Tuning an antibody Fv against a DUF7344 domain

The antibody covers a mostly helical surface of a DUF7344 domain-containing protein from Halobacteriales, where hydrophobic side chains lie beside polar and charged ones. Every structure and effect reported here comes from a computer model's assessment of the interface, not from measurement.

Target: MTLADLAEYVAKEQANAAGRGPTVADEKRSQIQLHHIDIPLFVDLGLVTYDADSQTITPTSAVDELDAIFFASG

Starting antibody: VH: QVQLVQSGAEVKKPGASVKVSCRASGYTVRNYFMHWVRQAPGQGLEWMGWSIAKYGSTNYTQKFQGRVTLTTDTSINTAYMELSRLRPDDTAVYYCARGLGGLLNFFYLAPWGQGTLVTVSS VL: QSVLTQPPSASGSPGQSVTISCTGTSNNVEYMDAVSWYQHHPGKAPKLMIYEADKRASGVPDRFSGSKSGNTASLTVSGLQAEDEADYYCNSPGRNNRGVFGGGTKLTVL

In silico complex, binder last:
């Protein structure tokens, strides 16, 4: 999964939770936040590996489902 | 309802340590980031660090590295902040605060504990 | 860069609007979408008002709003009421997922 793919996924899920469709601006905002804040955190927590050259994110065995990481239930 | 209740005020001498507790109710403390923030008299809020028990990770500002320890006892749903080698300028109200759910919202803080006054004087 | 600059004070009369700024350094623009705002009445716990720059926290009246332009986030309080008199802090993550608070703004309702 690339950074762009994950940004699209996150923007889509956040917009759906707000009862609207995602925009290109939503995806760009998510991509910036993922790159500077969230991906570094996930790497430090051992949840993903990140290849900066390909911008590829790979879940580790510590992660059952990416959805549960990004959005709390309840 | 989600609540954080902190331990009572403490008076310490320079060189001592203090351990402030933060008991959570209405949610499972293991699954959420816990942040610690202090406010010295006449000053603003100062972020100290966070812990996340589920992943066994902590992070502190450089200022507190080596003096602060954040721990969690999940069996009693309680987080702790210990500050060692206390100085008079560590006199402050210390707050615990929960990060919102999900890793994308970890840095937004609600609720906060009521605060614990720690006074360090000779 | 871990500095957020707020004006030390702000004031308005009941029913008016007040805007409080929170300015990061020019090399922190990418973190300003993650700003949150806290209301702090002395002697009470701080309360989350705004998160992710412009999203209102649960239970917060819609007369509180947030915005961001470049490296400046803003909190606007419209329809000022006496209970809005408090200290207001902005906060954002910086590098290495460490936080920084602004210096705080004391809002007085006249």
């Amino acid at each position: 999964m690339t950074l762009a793919d994950l940004a699209e996924y996150v923007a889509k899920e956040q917009a759906n939770a707000a009862g609207r469709g995602p925009t290109v601006a939503d995806e760009k905002r998510s991509q910036i936040q993922l790159h500077h804040i969230d991906i570094p955190l996930f790497v430090d927590l051992g949840l993903v590996t990140y290849d900066a050259d390909s911008q590829t994110i790979t879940p580790t065995s510590a992660v059952d489902e990416l959805d549960a990481i990004f959005f709390a239930s309840g | 309802q989600v609540q954080l209740v902190q331990s009572g005020a403490e008076v310490k001498k320079p060189g001592a340590s203090v351990k402030v507790s933060c008991r959570a109710s209405g949610y499972t403390v293991r699954n959420y980031f816990m942040h610690w923030v202090r406010q010295a008299p006449g000053q603003g809020l100062e972020w100290m660090g966070w812990s996340i028990a589920k992943y066994g990770s902590t992070n502190y500002t450089q200022k507190f590295q080596g003096r602060v320890t954040l721990t969690t006892d999940t069996s009693i749903n309680t987080a702790y902040m210990e500050l060692s080698r206390l100085r008079p300028d560590d006199t402050a109200v210390y707050y615990c605060a929960r990060g919102l759910g999900g890793l994308l919202n970890f840095f937004y803080l609600a609720p906060w504990g009521q605060g614990t006054l720690v006074t360090v004087s000779s | 860069q871990s500095v957020l600059t707020q004006p030390p004070s702000a004031s308005g009369s009941p029913g008016q609007s007040v805007t409080i700024s929170c300015t990061g350094t020019s090399n922190n623009v990418e973190y300003m979408d993650a700003v949150s705002w806290y209301q702090h009445h002395p002697g009470k716990a701080p309360k989350l008002m705004i998160y992710e720059a412009d999203k209102r926290a649960s239970g917060v009246p819609d007369r509180f709003s947030g915005s961001k332009s470049g490296n400046t986030a803003s909190l606007t309080v419209s329809g000022l009421q006496a209970e809005d008199e408090a200290d207001y802090y902005c906060n954002s993550p910086g590098r290495n997922n460490r936080g920084v608070f602004g210096g705080g703004t004391k809002l007085t309702v006249l």

Antibody residues are marked HC (heavy chain) or LC (light chain) and numbered sequentially along each chain. Unmarked residues are the target's. The starting antibody is the first lead.

1. HC I52 in CDR-H2 grazes L45, HC G102 in CDR-H3 grazes I69 through A72, and LC D33 in CDR-L1 forms a salt bridge with R29. How does a candidate with HC I52K, HC G102S and LC D33S compare with the current lead? Its predicted affinity falls far short. The model finds no reliable pose, and no single mutation can be blamed.

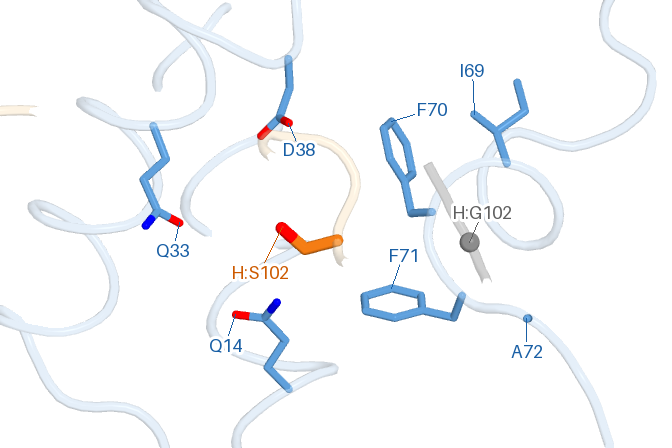
HC G102S near I69 to A72, overlaid on the lead's pose, with the old side chain gray, the new one orange and target residues blue. These views use one predicted model apiece and draw its polar contacts as dashes; a bond that most other predictions lack is treated as absent in the text.

2. LC D33 pairs with R29, while LC N97 in CDR-L3 rests on L41. Do LC D33Y and LC N97R weaken binding? No, they are predicted to strengthen it, and this candidate becomes the current lead. The tyrosine trades the salt bridge for packing on R29, I32 and Q33, while the arginine lies along P40 and L41 and pairs with D44. Either longer side chain may help by covering more surface.

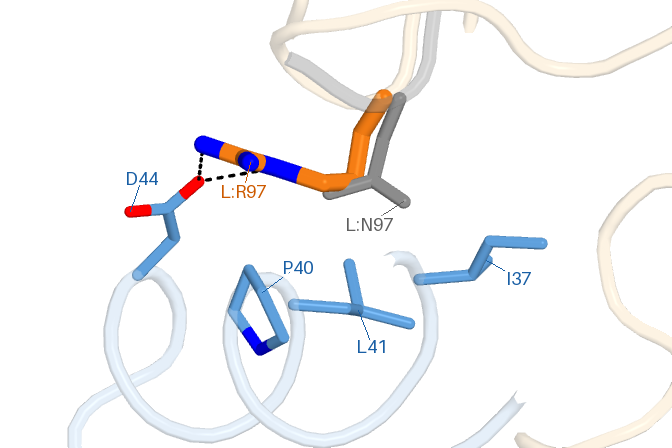
LC N97R beside P40, L41 and D44.

3. HC G102 only brushes I69, F70 and A72. With HC G102P, does the antibody hold on as well as before? Yes, about as well in the model, so the lead stays. Proline brushes F71, A72 and S73. Neighboring HC L103 loses its backbone hydrogen bond to I69 but gains contact with L47, perhaps an even trade.

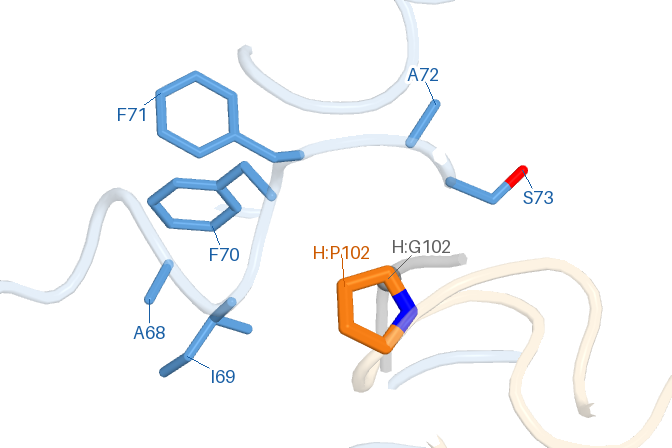
HC G102P along A68 to S73.

4. In CDR-H3, HC G102 skims the target, HC F106 packs against I37 and L41, and HC F107 makes no lasting contact. How does combining HC G102P, HC F106Y and HC F107I compare with the current lead? Predicted binding is far weaker, with no dependable pose. Since proline alone is tolerated, suspicion falls on the other mutations or the combination.

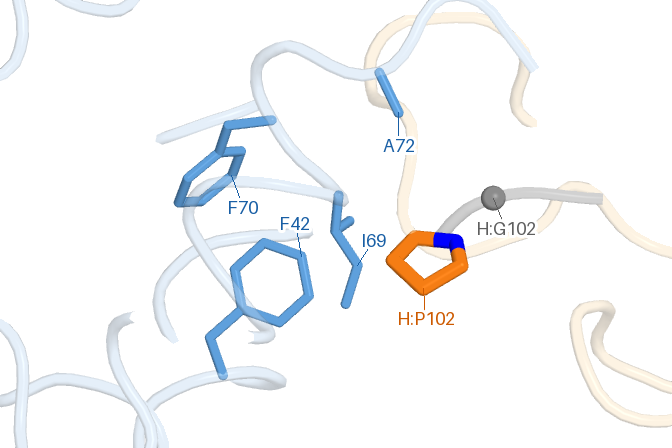
HC G102P near F42, I69, F70 and A72.

5. HC Y108 in CDR-H3 has no regular target contact, and LC A34 in CDR-L1 grazes Q33 and I37. Do HC Y108V and LC A34L weaken binding? Yes, the model says they do. Valine stays off the target and leucine packs on Q33 and I37, but LC Y33 loses Q33 and HC L103 loses its hydrogen bond to I69. The leucine may crowd its neighbors, though the valine could also be responsible.

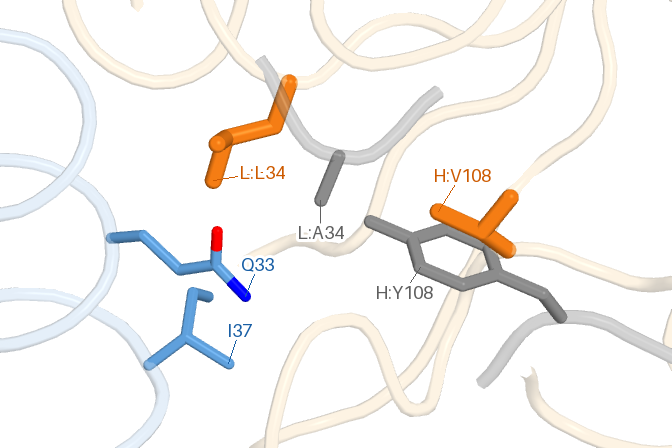
LC A34L and HC Y108V near Q33 and I37.

6. LC R97 covers P40 and L41 and pairs with D44. Does the LC R97E candidate grip as well as before? No, it is predicted to hold on less well. Glutamate packs on L41 and hydrogen-bonds to its backbone, but puts negative charge beside D44. Repulsion in place of attraction likely outweighs new bonds from CDR-H2 to D67.

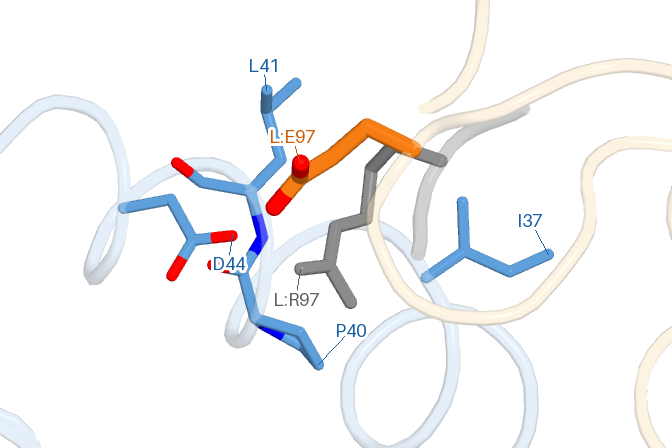
LC R97E beside P40, L41 and D44.

7. HC F106 sits against I37 and L41. How does HC F106Y alone compare with the current lead? It closely matches the lead's predicted affinity and is not kept. Tyrosine retains L41 but loses I37, and its hydroxyl seems to bring nothing in this pose.

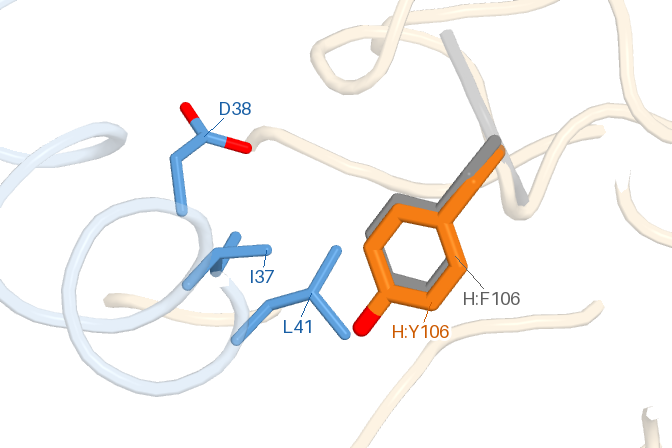
HC F106Y beside I37, D38 and L41.

8. HC F106 touches I37 and L41, whereas LC V29 in CDR-L1 has no persistent contact. Does pairing HC F106Y with LC V29E weaken binding? No, modelled binding looks unaffected, and the lead stands. Tyrosine again keeps L41, and the glutamate stays off the target, which probably explains its lack of effect.

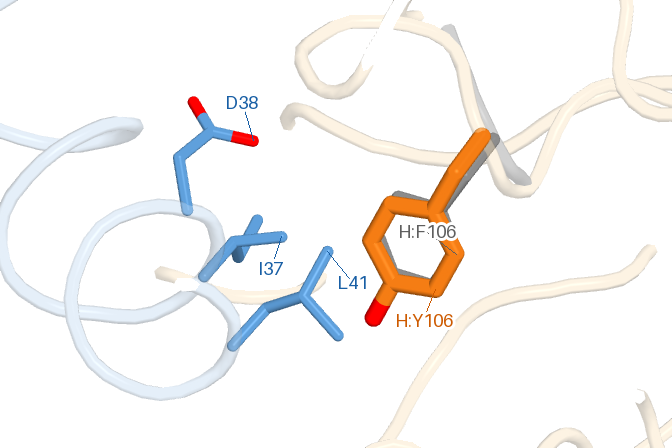
HC F106Y near I37, D38 and L41.

9. LC E52 in CDR-L2 packs on Q33 and bonds to R29 through its own backbone, while HC G99 in CDR-H3 and LC G94 in CDR-L3 lack stable contacts. With HC G99A, LC E52D and LC G94T, does the antibody hold on as well? Yes, and even better by prediction, making this the current lead. The pose shifts. Aspartate packs on Q14 and adds a salt bridge to R29, despite nearby D26. Threonine grazes I37, and alanine stays off the target. HC N105 and HC Y108 now hydrogen-bond to Q14 and Q33, respectively. The gain may come from this reseating as a whole.

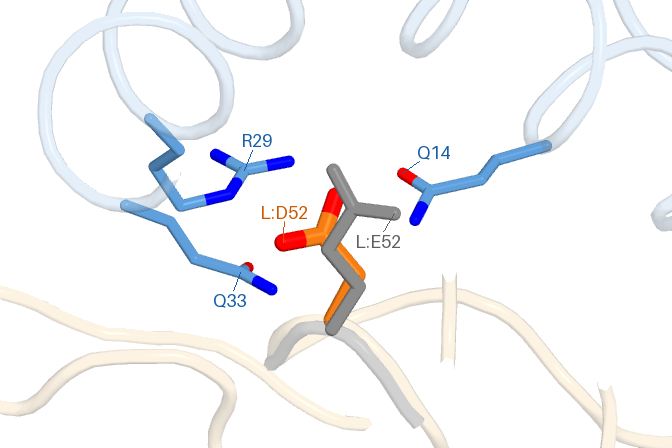
LC E52D near Q14, R29 and Q33, with the old antibody overlaid on the new pose.

10. HC F106 now packs on I37, D38 and L41. How does HC F106Y compare with this lead? It falls short in predicted affinity. Tyrosine keeps L41 and hydrogen-bonds to D38, but HC F33 loses L41, HC L104 loses F70, and HC N105 loses its bond to Q14. The shifted pose seems less able to accommodate the hydroxyl.

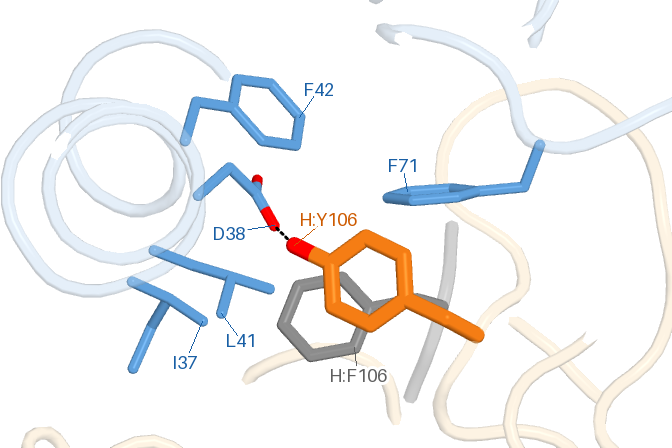
HC F106Y among I37, D38, L41 and F42.

11. HC L104 in CDR-H3 lies against hydrophobic V10, F42 and F70. Does HC L104N weaken binding? No, computed binding strengthens, and this candidate becomes the current lead. Asparagine packs on V10, Q33 and L34. Its side chain hydrogen-bonds to the S30 backbone, and its own backbone bonds to Q14, Q33 and D38. Meanwhile HC L103 gains L6, V10 and F70. The loop apparently acquires a polar anchor while the neighboring leucine takes over the hydrophobic patch.

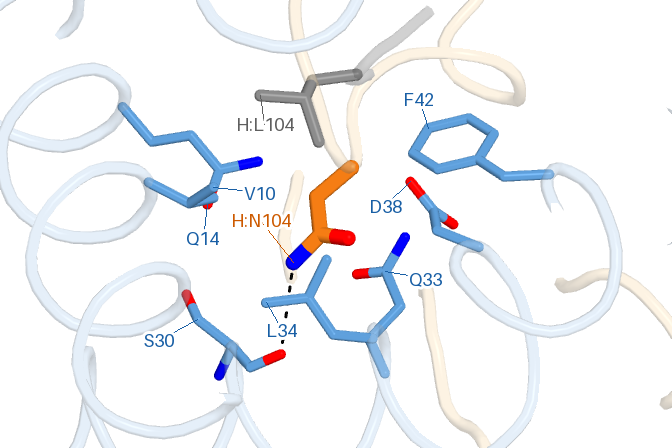
HC L104N among V10, Q14, S30, Q33, L34 and D38.

12. HC L103 nestles among L6, V10, F42, I69 and F70, with a backbone bond to I69, and HC Y108 hydrogen-bonds to Q33. Does a candidate with HC L103M and HC Y108H hold on as well? No, its predicted grip is weaker. Methionine keeps most of the packing but moves the backbone bond to F70, histidine loses Q33, and HC N104 loses its bonds to Q14 and S30. Either mutation could be unsettling the loop.

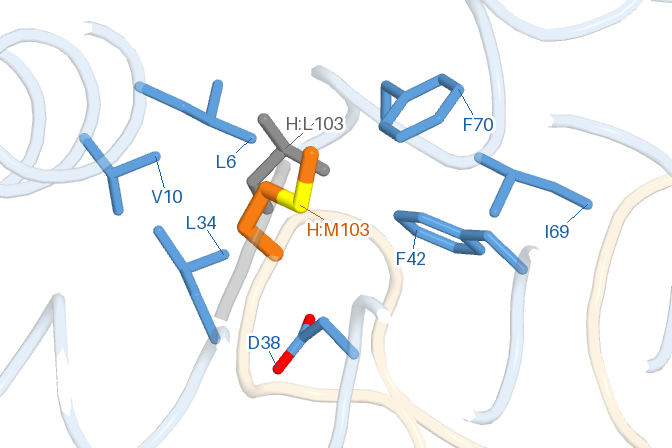
HC L103M among L6, V10, F42, I69 and F70.

13. HC L103 occupies the hydrophobic patch, and HC N105 hydrogen-bonds to Q14. How does a candidate with HC L103R and HC N105K compare with the current lead? It falls far short in predicted binding, with no credible pose. Burying a charge among hydrophobic residues is a plausible cause, though the lysine may contribute.

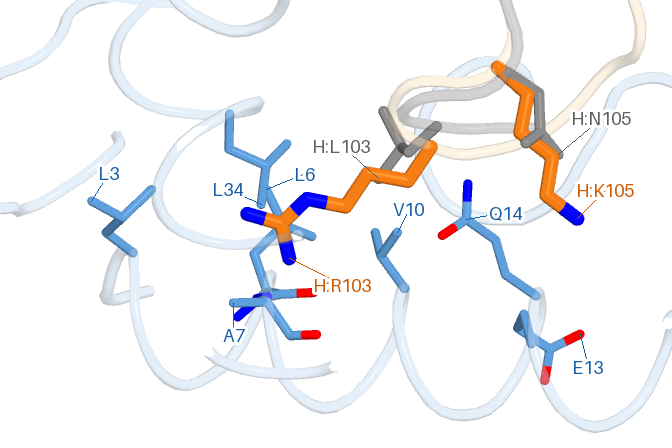
HC L103R and HC N105K near L6, V10, E13 and Q14, overlaid on the lead's pose.

14. HC F33 in CDR-H1 packs on L41, HC N104 bonds to Q14, S30, Q33 and D38, and LC Y33 covers I32, H36 and I37. Do HC F33L, HC N104T and LC Y33H weaken binding? Yes, greatly, according to the model. Leucine leaves L41 and merely grazes I69, threonine keeps only the Q33 bond, and histidine swaps I37 for Q33. HC N105, HC Y108 and LC Y51 also lose hydrogen bonds, so the thinned network probably matters.

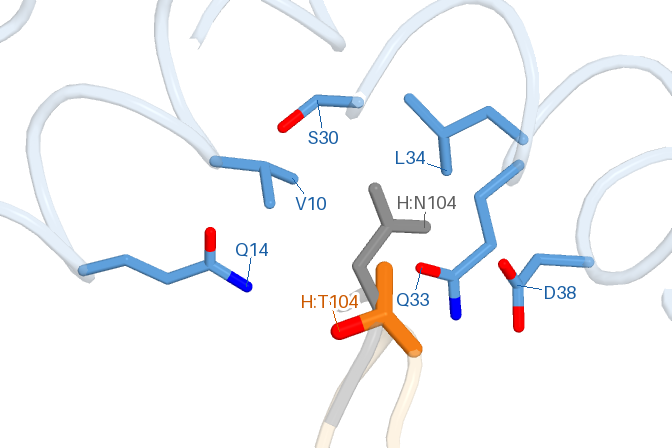
HC N104T near Q14, S30, Q33 and D38.

15. HC L103 fills the hydrophobic patch, LC D54 in CDR-L2 pairs with R20 and R29, and LC R97 pairs with D44. With HC L103A, LC D54Q and LC R97V, does the antibody still hold on as well? No, predicted binding is far weaker, and no convincing pose emerges. Removing hydrophobic bulk and salt-bridging charges together is the likely reason, but their shares cannot be separated.

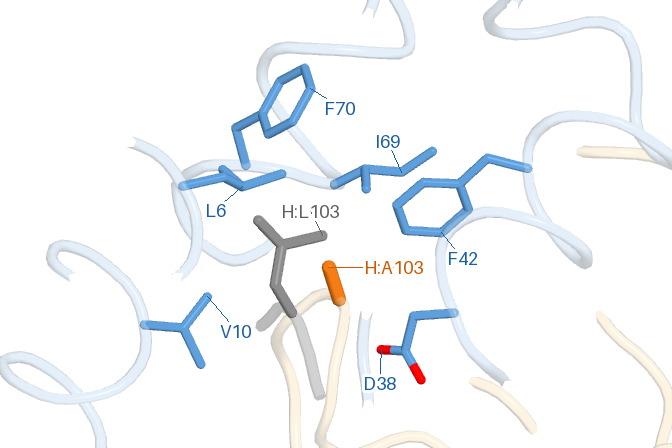
HC L103A near L6, V10, F42, I69 and F70, overlaid on the lead's pose.

The best design is candidate 11, carrying HC G99A, HC L104N, LC D33Y, LC E52D, LC G94T and LC N97R. It is predicted to bind far better than the starting antibody, with moderate confidence in its interface.

Final antibody: VH: QVQLVQSGAEVKKPGASVKVSCRASGYTVRNYFMHWVRQAPGQGLEWMGWSIAKYGSTNYTQKFQGRVTLTTDTSINTAYMELSRLRPDDTAVYYCARALGGLNNFFYLAPWGQGTLVTVSS VL: QSVLTQPPSASGSPGQSVTISCTGTSNNVEYMYAVSWYQHHPGKAPKLMIYDADKRASGVPDRFSGSKSGNTASLTVSGLQAEDEADYYCNSPTRNRRGVFGGGTKLTVL

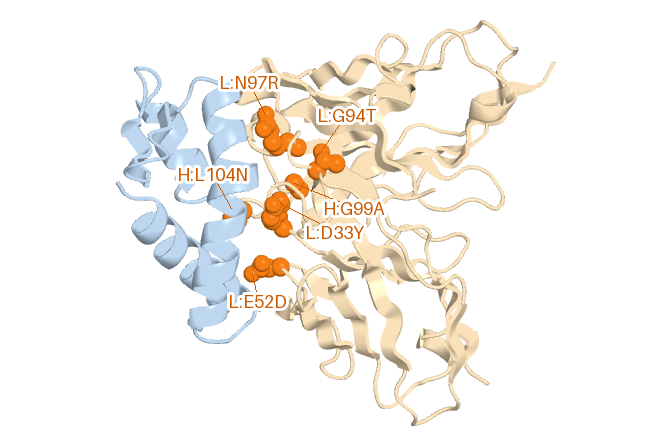
The final complex, with the target pale blue, the antibody pale orange and mutated side chains as orange spheres.

What does this target want from a binder? The predictions favor leucine at HC 103 for the patch formed by L6, V10, F42, I69 and F70, with asparagine at HC 104 bonding to the adjacent polar groups. HC N105 and HC Y108 extend that network to Q14 and Q33. Aromatic HC F33, HC W50 and HC Y55 cover L41, L45 and L47, while LC Y33 covers I32, H36 and I37. The favored charges are complementary, with arginine at LC 97 facing D44, and aspartates at LC 52 and LC 54 facing R29 and, for the latter, R20.

The predictions argue most directly against an acid at LC 97 and, in the shifted pose, tyrosine instead of phenylalanine at HC 106. Replacing HC L103 or HC N104 and enlarging LC A34 also look unfavorable, although that evidence comes only from combined mutations.